# Mutating a nanobody against RraB

The target is the ribonuclease E inhibitor RraB from the Rhizobium/Agrobacterium group: MDDTFPDDEHGDVLRQMKEQGDDLSAPRDVDFSVVFPDEASAQSFIEIMKTHFDKIRYSKIETLEQPTWDVTATRFMIPSYREITQMEQLLGNAAAEFGGENDGWGCFSVIK

The starting binder, a nanobody numbered sequentially along its chain: EVQLVESGGGLVQAGGSLRLSCVASGIIFGLMYMAWYRQPPGNERDWVATIRYGSTNYADSVKGRFTVSRDNAKNTLYLQMNSLEPEDTATYYCWDNRREIWGQGTLVTVSS

The predicted pose of the binder on its target:
Amino acid sequence: MDDTFPDDEHGDVLRQMKEQGDDLSAPRDVDFSVVFPDEASAQSFIEIMKTHFDKIRYSKIETLEQPTWDVTATRFMIPSYREITQMEQLLGNAAAEFGGENDGWGCFSVIK
Amino acid sequence: EVQLVESGGGLVQAGGSLRLSCVASGIIFGLMYMAWYRQPPGNERDWVATIRYGSTNYADSVKGRFTVSRDNAKNTLYLQMNSLEPEDTATYYCWDNRREIWGQGTLVTVSS
Repeated sequence: MDDTFPDDEHGDVLRQMKEQGDDLSAPRDVDFSVVFPDEASAQSFIEIMKTHFDKIRYSKIETLEQPTWDVTATRFMIPSYREITQMEQLLGNAAAEFGGENDGWGCFSVIK
Repeated sequence: EVQLVESGGGLVQAGGSLRLSCVASGIIFGLMYMAWYRQPPGNERDWVATIRYGSTNYADSVKGRFTVSRDNAKNTLYLQMNSLEPEDTATYYCWDNRREIWGQGTLVTVSS
């Protein structure tokens, strides 16, 4: 097992990327997701966070038991554990003021 | 190049079980929003199940019989289908909601 990554969900994803041949030193668009209970909350969150990201979009998720608004914020960055977790903390702290919460992250692969 | 590839479909008798897999390449499922859909012969594509970071949801017609899960170490989404009925006959697709990517599908036929 490659133990250069912490033994948590974020570390597991990064370890899997490395095992698939991903060049983790290469920057790429990284998507971060935050979910909200209503559209107005999502819009308010976007207004305060839009300068931190290259683009932000949102959509309504109707396949959940209650309507949920998914905000996806994209930043061109190196997907290091430190950078990913710092960004999740930033997004989570801001989202909490509007009743939102983090809903994960992802990106396309960059193979050497 | 991004691909979602479903497998595990086949012919099974009513009351039986199948486990479907969806393997991604070129994209990381990780902590992202994924879903299973199905298209019965001659009908429109119907939502089956959704998994996101920390929650799952199911169409009423499959609740208690189907379980969606994921394995981040294998970049794979699963659908465990139990107590299959002829009405479950369909081509099953996995779907990456945030990047709007469909797989090619796997056929499940449930005979009486």

Every structure and outcome here comes from computational prediction, and none from laboratory measurement.

## Tyr53 to Arg

Problem: Say whether arginine in place of the binder's Tyr53 is predicted to hurt or help binding.

Solution: It helps, and this mutant replaces the starting design as the reference. In CDR2, tyrosine packs and hydrogen-bonds against target Asp103, whereas arginine forms salt bridges with target Glu9 and Glu88. Positive charge may suit these acidic neighbours in this particular pose.

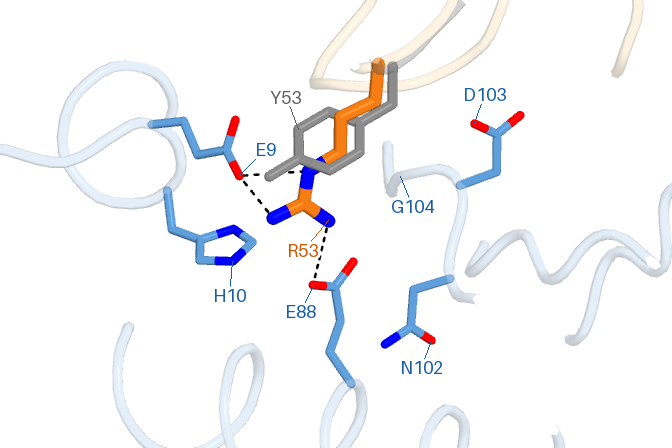
Arginine in place of Tyr53, with the old side chain gray, the new one orange and target residues, including Glu9, Glu88 and Asp103, blue. The close-ups each come from a single predicted structure, whose polar contacts are dashed; the text counts only contacts that most of the models share.

## Asn97 to Leu, Arg99 to Pro

Problem: Are leucine in place of Asn97 and proline in place of Arg99, both in CDR3, harmful or helpful to the modelled complex?

Solution: Harmful, so the reference stays. Position 97 only grazes the target either way. Proline still meets target Phe108 but loses arginine's salt bridge to Asp31 and hydrogen bond to the Gly106 backbone, a plausible cost.

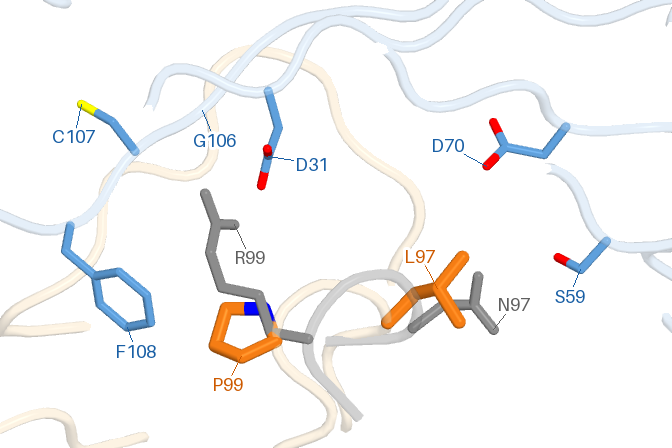
Leucine in place of Asn97 and proline in place of Arg99, with target Asp31, Asp70 and Phe108.

## Gly30 to Phe, Arg99 to Tyr

Problem: What consequence do phenylalanine in place of Gly30 and tyrosine in place of Arg99 have for predicted binding?

Solution: It becomes stronger, and both mutations enter the reference. Where glycine in CDR1 hardly reaches the target, phenylalanine packs against its Glu9, His10, Val13 and Trp105 and bonds backbone to backbone with Trp105. Tyr99 trades the salt bridge with target Asp31 for a hydrogen bond and stays against Phe108. Either ring could be responsible.

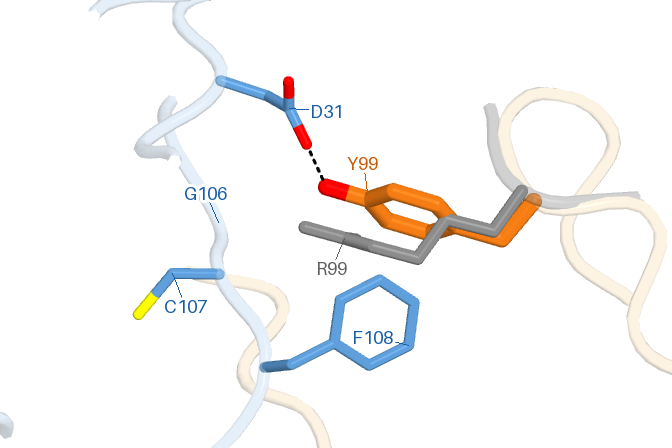
Tyrosine in place of Arg99, with target Asp31, Gly106 and Phe108.

## Ile28 to Val, Met32 to Gly

Problem: Say whether valine in place of Ile28 and glycine in place of Met32, both in CDR1, hurt or help predicted binding.

Solution: They help, giving a new reference. Valine keeps the packing on target Met17 and the backbone bond to Cys107. Gly32 gives up methionine's packing but bonds through its backbone to target Asp103, while binder Leu31 settles against Asp103 and Gly104. Smaller side chains may let the loop lie closer.

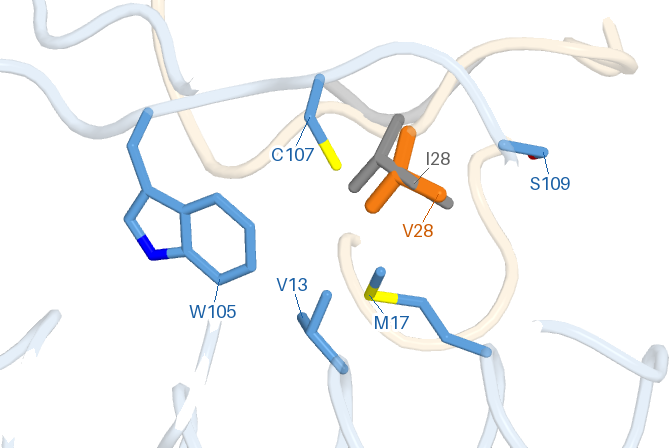
Valine in place of Ile28, with target Met17, Trp105 and Cys107.

## Thr50 to Glu, Arg98 to Gly

Problem: Are glutamate in place of Thr50 in CDR2 and glycine in place of Arg98 in CDR3 harmful or helpful to the predicted complex?

Solution: Very harmful, and the reference stands. Glu50 loses threonine's hydrogen bond to target Thr63. Gly98 loses arginine's packing on target Asp31 and Trp105 and its hydrogen bonds to Ser33 and the backbone of Asp103 and Trp105. Removing so connected a side chain probably matters, though the glutamate may share the blame.

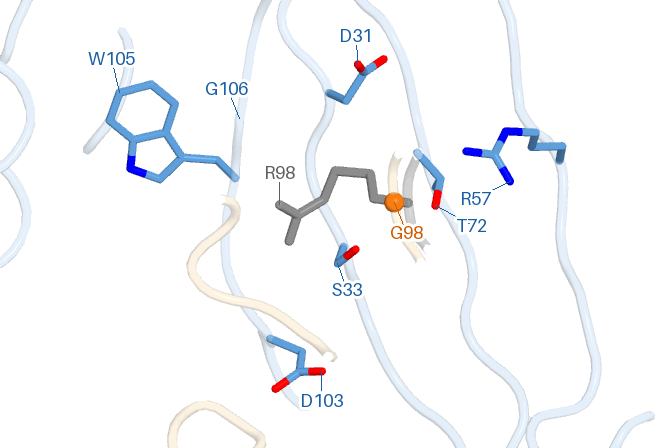
Glycine in place of Arg98, with target Asp31, Ser33, Asp103 and Trp105.

## Ile27 to Pro, Val28 to Phe

Problem: What consequence do proline in place of Ile27 and phenylalanine in place of Val28 have for modelled binding?

Solution: It becomes much weaker, so neither is kept. Proline loses the CDR1 contact with target Phe108. Phe28 lies against target Cys107, Phe108 and Ser109, but without valine's Met17 packing or Cys107 backbone bond. A rigid proline beside a bulky ring may distort the loop.

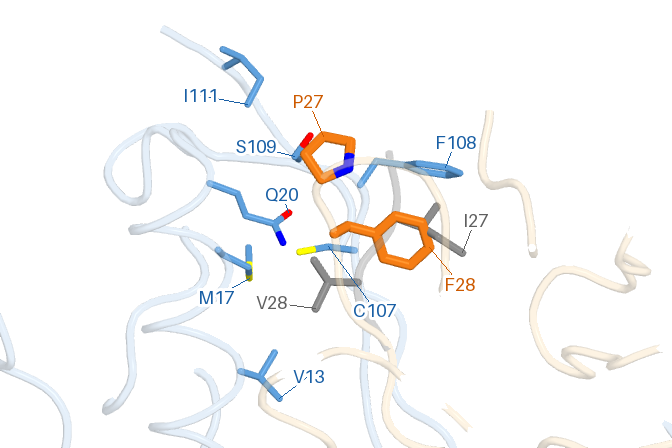
Proline in place of Ile27 and phenylalanine in place of Val28, with target Met17, Cys107 and Phe108.

## Asn57 to Trp, Tyr99 to Arg

Problem: Say whether tryptophan in place of the binder's Asn57 and arginine in place of Tyr99 are expected to hurt or help binding.

Solution: They hurt greatly, and the reference is unchanged. In CDR2, Trp57 exchanges asparagine's contacts with target Thr63 and Leu64 for Glu65. Arg99 regains the salt bridge to target Asp31 but lacks tyrosine's hydrogen bonds to the Gly106 and Cys107 backbone. Either exchange could be costly.

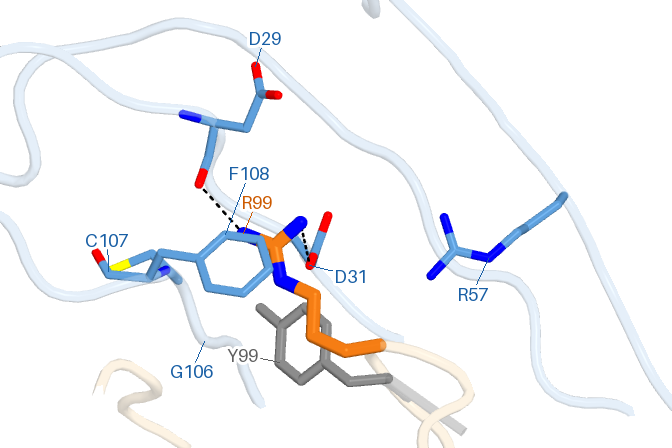
Arginine in place of Tyr99, with target Asp31, Gly106, Cys107 and Phe108.

## Ile27 to Asn, Arg52 to Tyr

Problem: Are asparagine in place of Ile27 and tyrosine in place of Arg52 harmful or helpful to the computed complex?

Solution: Very harmful, so both are dropped. Asn27 leaves target Phe108 for Ser109, and binder Val28 loses its hold on Met17 and Cys107. In CDR2, Tyr52 packs on target Val35, Leu64 and Asp103, but a neutral ring cannot reproduce arginine's salt bridges to Glu101 and Asp103. Both sites may contribute.

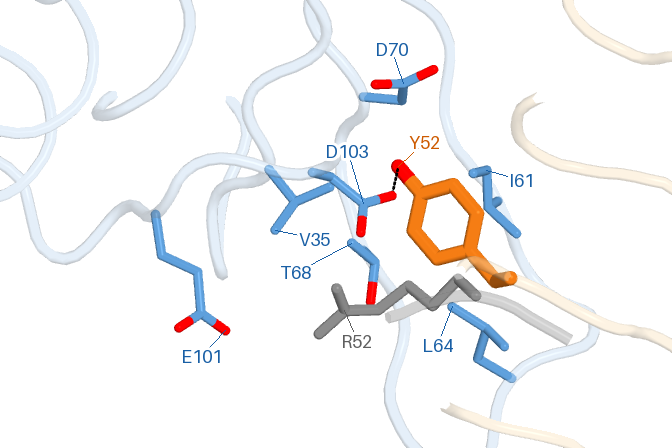
Tyrosine in place of Arg52, with target Val35, Leu64, Glu101 and Asp103.

## Arg52 to Gln, Arg98 to Leu

Problem: What consequence do glutamine in place of Arg52 and leucine in place of Arg98 have for predicted binding?

Solution: It becomes far weaker, and the reference holds. Gln52 hydrogen-bonds to target Asp103 but forms no salt bridge. Leu98 packs on target Asp31 and Gly106 with none of arginine's hydrogen bonds. This acidic face seems to prefer long, positive side chains at one or both positions.

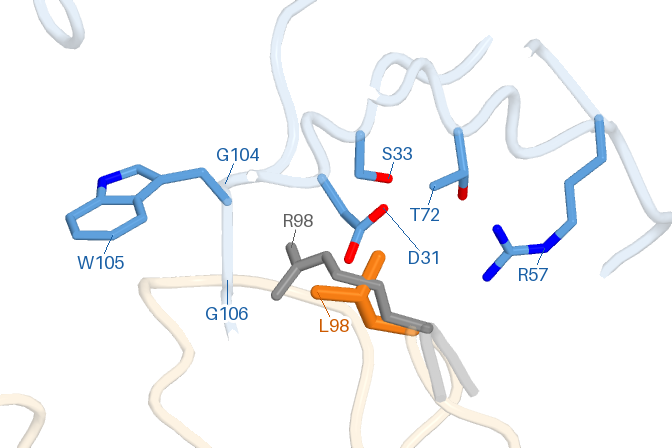
Leucine in place of Arg98, with target Asp31, Ser33, Trp105 and Gly106.

## Asn97 to Asp

Problem: Say whether aspartate in place of the binder's Asn97 hurts or helps modelled binding.

Solution: It hurts, so asparagine stays. In the current reference, Asn97 hydrogen-bonds to target Ser59 and Asp70. Aspartate has nearly the same shape, but loses those bonds and brings a negative charge close to Asp70. Repulsion and the missing hydrogen-bond donor are the likely causes.

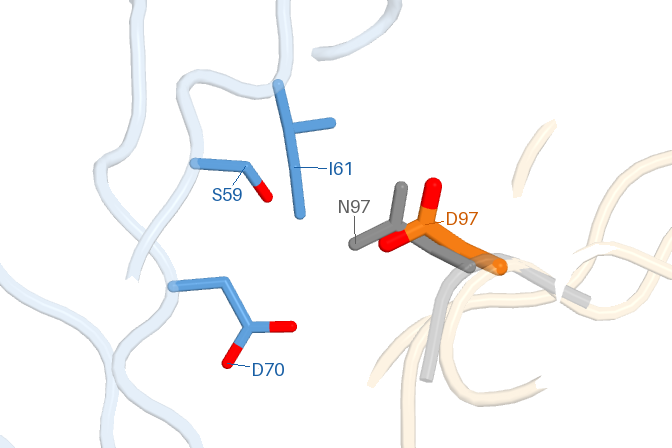
Aspartate in place of Asn97, with target Ser59, Ile61 and Asp70.

## Val28 to Ser, Tyr99 to Arg

Problem: Are serine in place of Val28 and arginine in place of Tyr99 harmful or helpful to the predicted complex?

Solution: Very harmful, and neither is carried forward. Ser28 keeps valine's contacts with target Met17 and Cys107, though it is more polar. Arg99 again gains the salt bridge to target Asp31 while losing the bonds to the Gly106 and Cys107 backbone. The repetition suggests that tyrosine fits better, but this mutation is never tested alone.

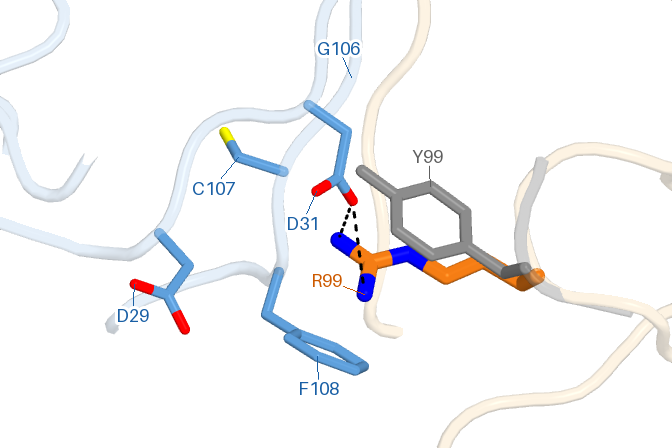
Arginine in place of Tyr99, with target Asp31, Gly106, Cys107 and Phe108.

## Val28 to Gly, Thr50 to Trp

Problem: What consequence do glycine in place of Val28 and tryptophan in place of Thr50 have for computed binding?

Solution: It becomes much weaker, so the reference remains. Gly28 keeps the backbone bond to target Cys107 but has no side chain to meet Met17. Trp50 still touches target Leu64, yet both it and binder Asn57 lose their hydrogen bonds to Thr63. A gap in CDR1, crowding in CDR2, or both could explain this.

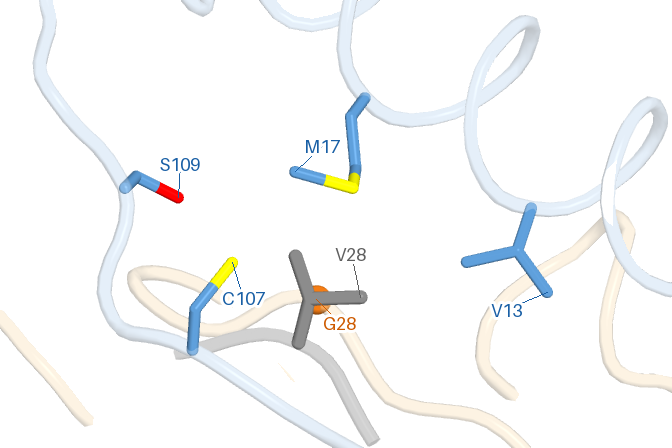
Glycine in place of Val28, with target Val13, Met17 and Cys107.

## Tyr33 to Arg, Arg52 to Ser

Problem: Say whether arginine in place of the binder's Tyr33 and serine in place of Arg52 are predicted to hurt or help binding.

Solution: They hurt, and both are discarded. In CDR1, Arg33 keeps the packing on target Ile61 and bonds to Thr68 and Asp70, but the hydrogen bonds to Thr63 from binder positions 33, 50 and 57 vanish. Ser52 is too short to do more than brush target Asp103. The new bonds apparently fail to repay these losses.

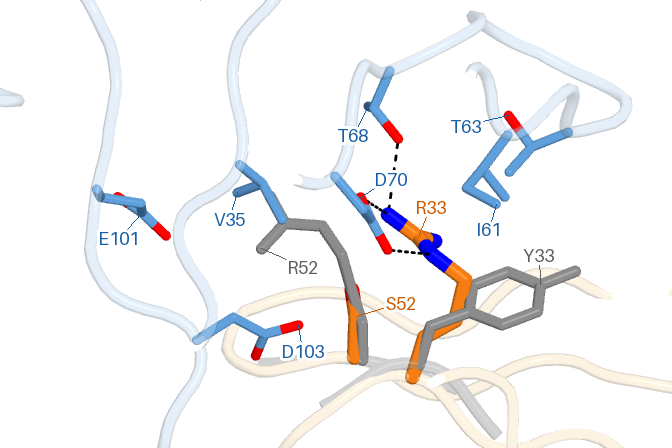
Arginine in place of Tyr33 and serine in place of Arg52, with target Thr63, Asp70, Glu101 and Asp103.

## Phe30 to Met, Thr50 to Leu

Problem: Are methionine in place of Phe30 and leucine in place of Thr50 harmful or helpful to the modelled complex?

Solution: Very harmful, leaving the reference as it is. Met30 keeps most of the ring's contacts but loses target Gly104, and binder Leu31 and Gly32 loosen their hold on Asp103. Leu50 cannot hydrogen-bond to target Thr63. Every replacement of Thr50 loses that bond, which hints at its value, although each comes with another mutation.

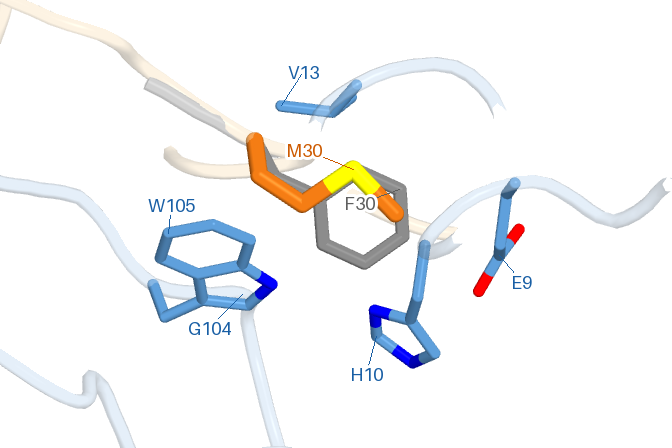
Methionine in place of Phe30, with target Glu9, His10, Val13 and Trp105.

## Ile27 to Tyr

Problem: What consequence does tyrosine in place of the binder's Ile27 have for predicted binding?

Solution: It becomes stronger, and this mutant is the new reference. Both side chains pack on target Phe108, but an aromatic ring may match it better. Nearby, binder Gly26 adds a hydrogen bond to target Ser109, and Val28 reaches Val13.

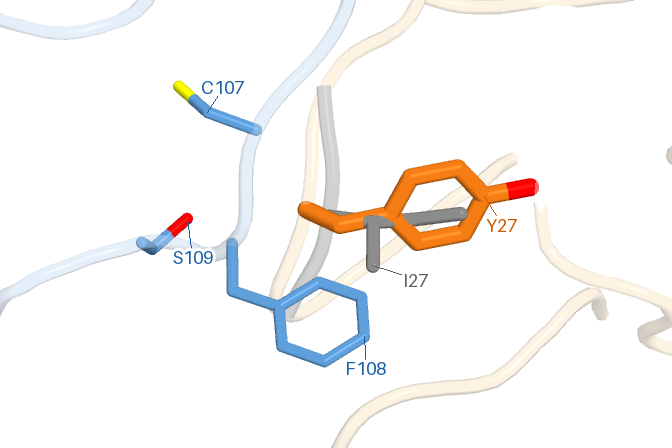
Tyrosine in place of Ile27, with target Cys107, Phe108 and Ser109.

## Arg53 to Ser

Problem: Say whether serine in place of the binder's Arg53 hurts or helps computed binding.

Solution: Neither; the two are about level, and arginine stays. In this reference, Arg53 no longer has its earlier salt bridges, and instead packs on target Asp103 and bonds to the Asn102 backbone. Serine loses these contacts but keeps its own backbone bond to Asp103, so the side chain seems to matter little in this pose.

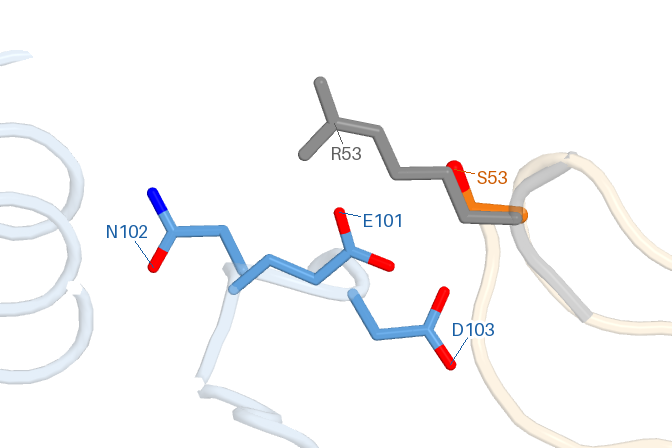
Serine in place of Arg53, with target Glu101, Asn102 and Asp103.

## Gly26 to Ser, Tyr33 to Ala

Problem: Are serine in place of Gly26 and alanine in place of Tyr33, both in CDR1, harmful or helpful to the predicted complex?

Solution: Harmful, so the reference is retained. Ser26 preserves glycine's backbone bonds to target Ser109. Ala33 scarcely reaches target Ile61 and cannot hydrogen-bond to Thr63, which makes the missing tyrosine the likelier cause.

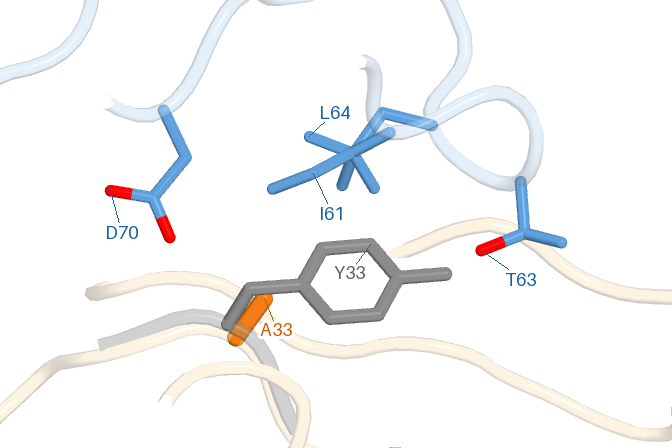
Alanine in place of Tyr33, with target Ile61, Thr63 and Leu64.

## What the predictions favor

The best design carries Tyr27, Val28, Phe30, Gly32, Arg53 and Tyr99. It is predicted to bind far better than the starting nanobody, through a confidently modelled interface.

Its sequence: EVQLVESGGGLVQAGGSLRLSCVASGYVFFLGYMAWYRQPPGNERDWVATIRRGSTNYADSVKGRFTVSRDNAKNTLYLQMNSLEPEDTATYYCWDNRYEIWGQGTLVTVSS

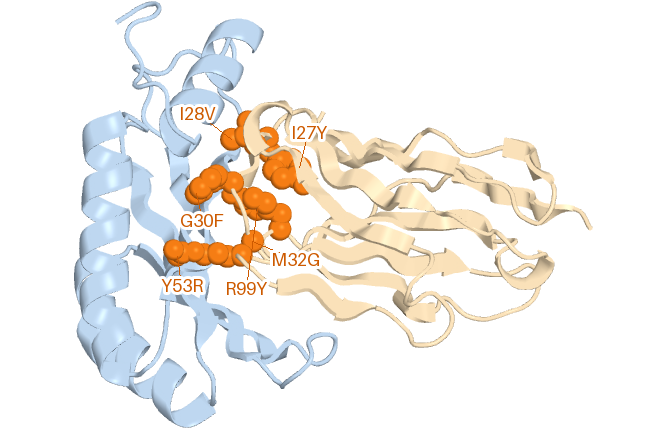
The final complex, with the target pale blue, the binder pale orange and the side chains that differ from the start as orange spheres.

The predictions favor a CDR1 that bonds through its backbone to the target stretch from Asp103 to Ser109. That loop does best with an aromatic ring at 27 against target Phe108, a compact hydrophobic residue at 28 against Met17, phenylalanine at 30 against Val13 and Trp105, and glycine at 32.

Around target Thr63, the models favor keeping the binder's hydrogen-bonding Tyr33, Thr50 and Asn57. Binder Arg52 suits target Glu101, while position 53 tolerates serine. In CDR3, they favor neutral Asn97 beside target Asp70, Arg98 reaching Ser33 and the Asp103 and Trp105 backbone, and Tyr99 between Asp31 and Phe108.

The clearest thing to avoid is a negative charge at binder position 97. Paired mutations also warn, less conclusively, against removing Arg52 or Arg98, replacing Thr50, putting proline or asparagine at 27, using a bulky, polar or absent side chain at 28, and trading Tyr99 for a salt bridge.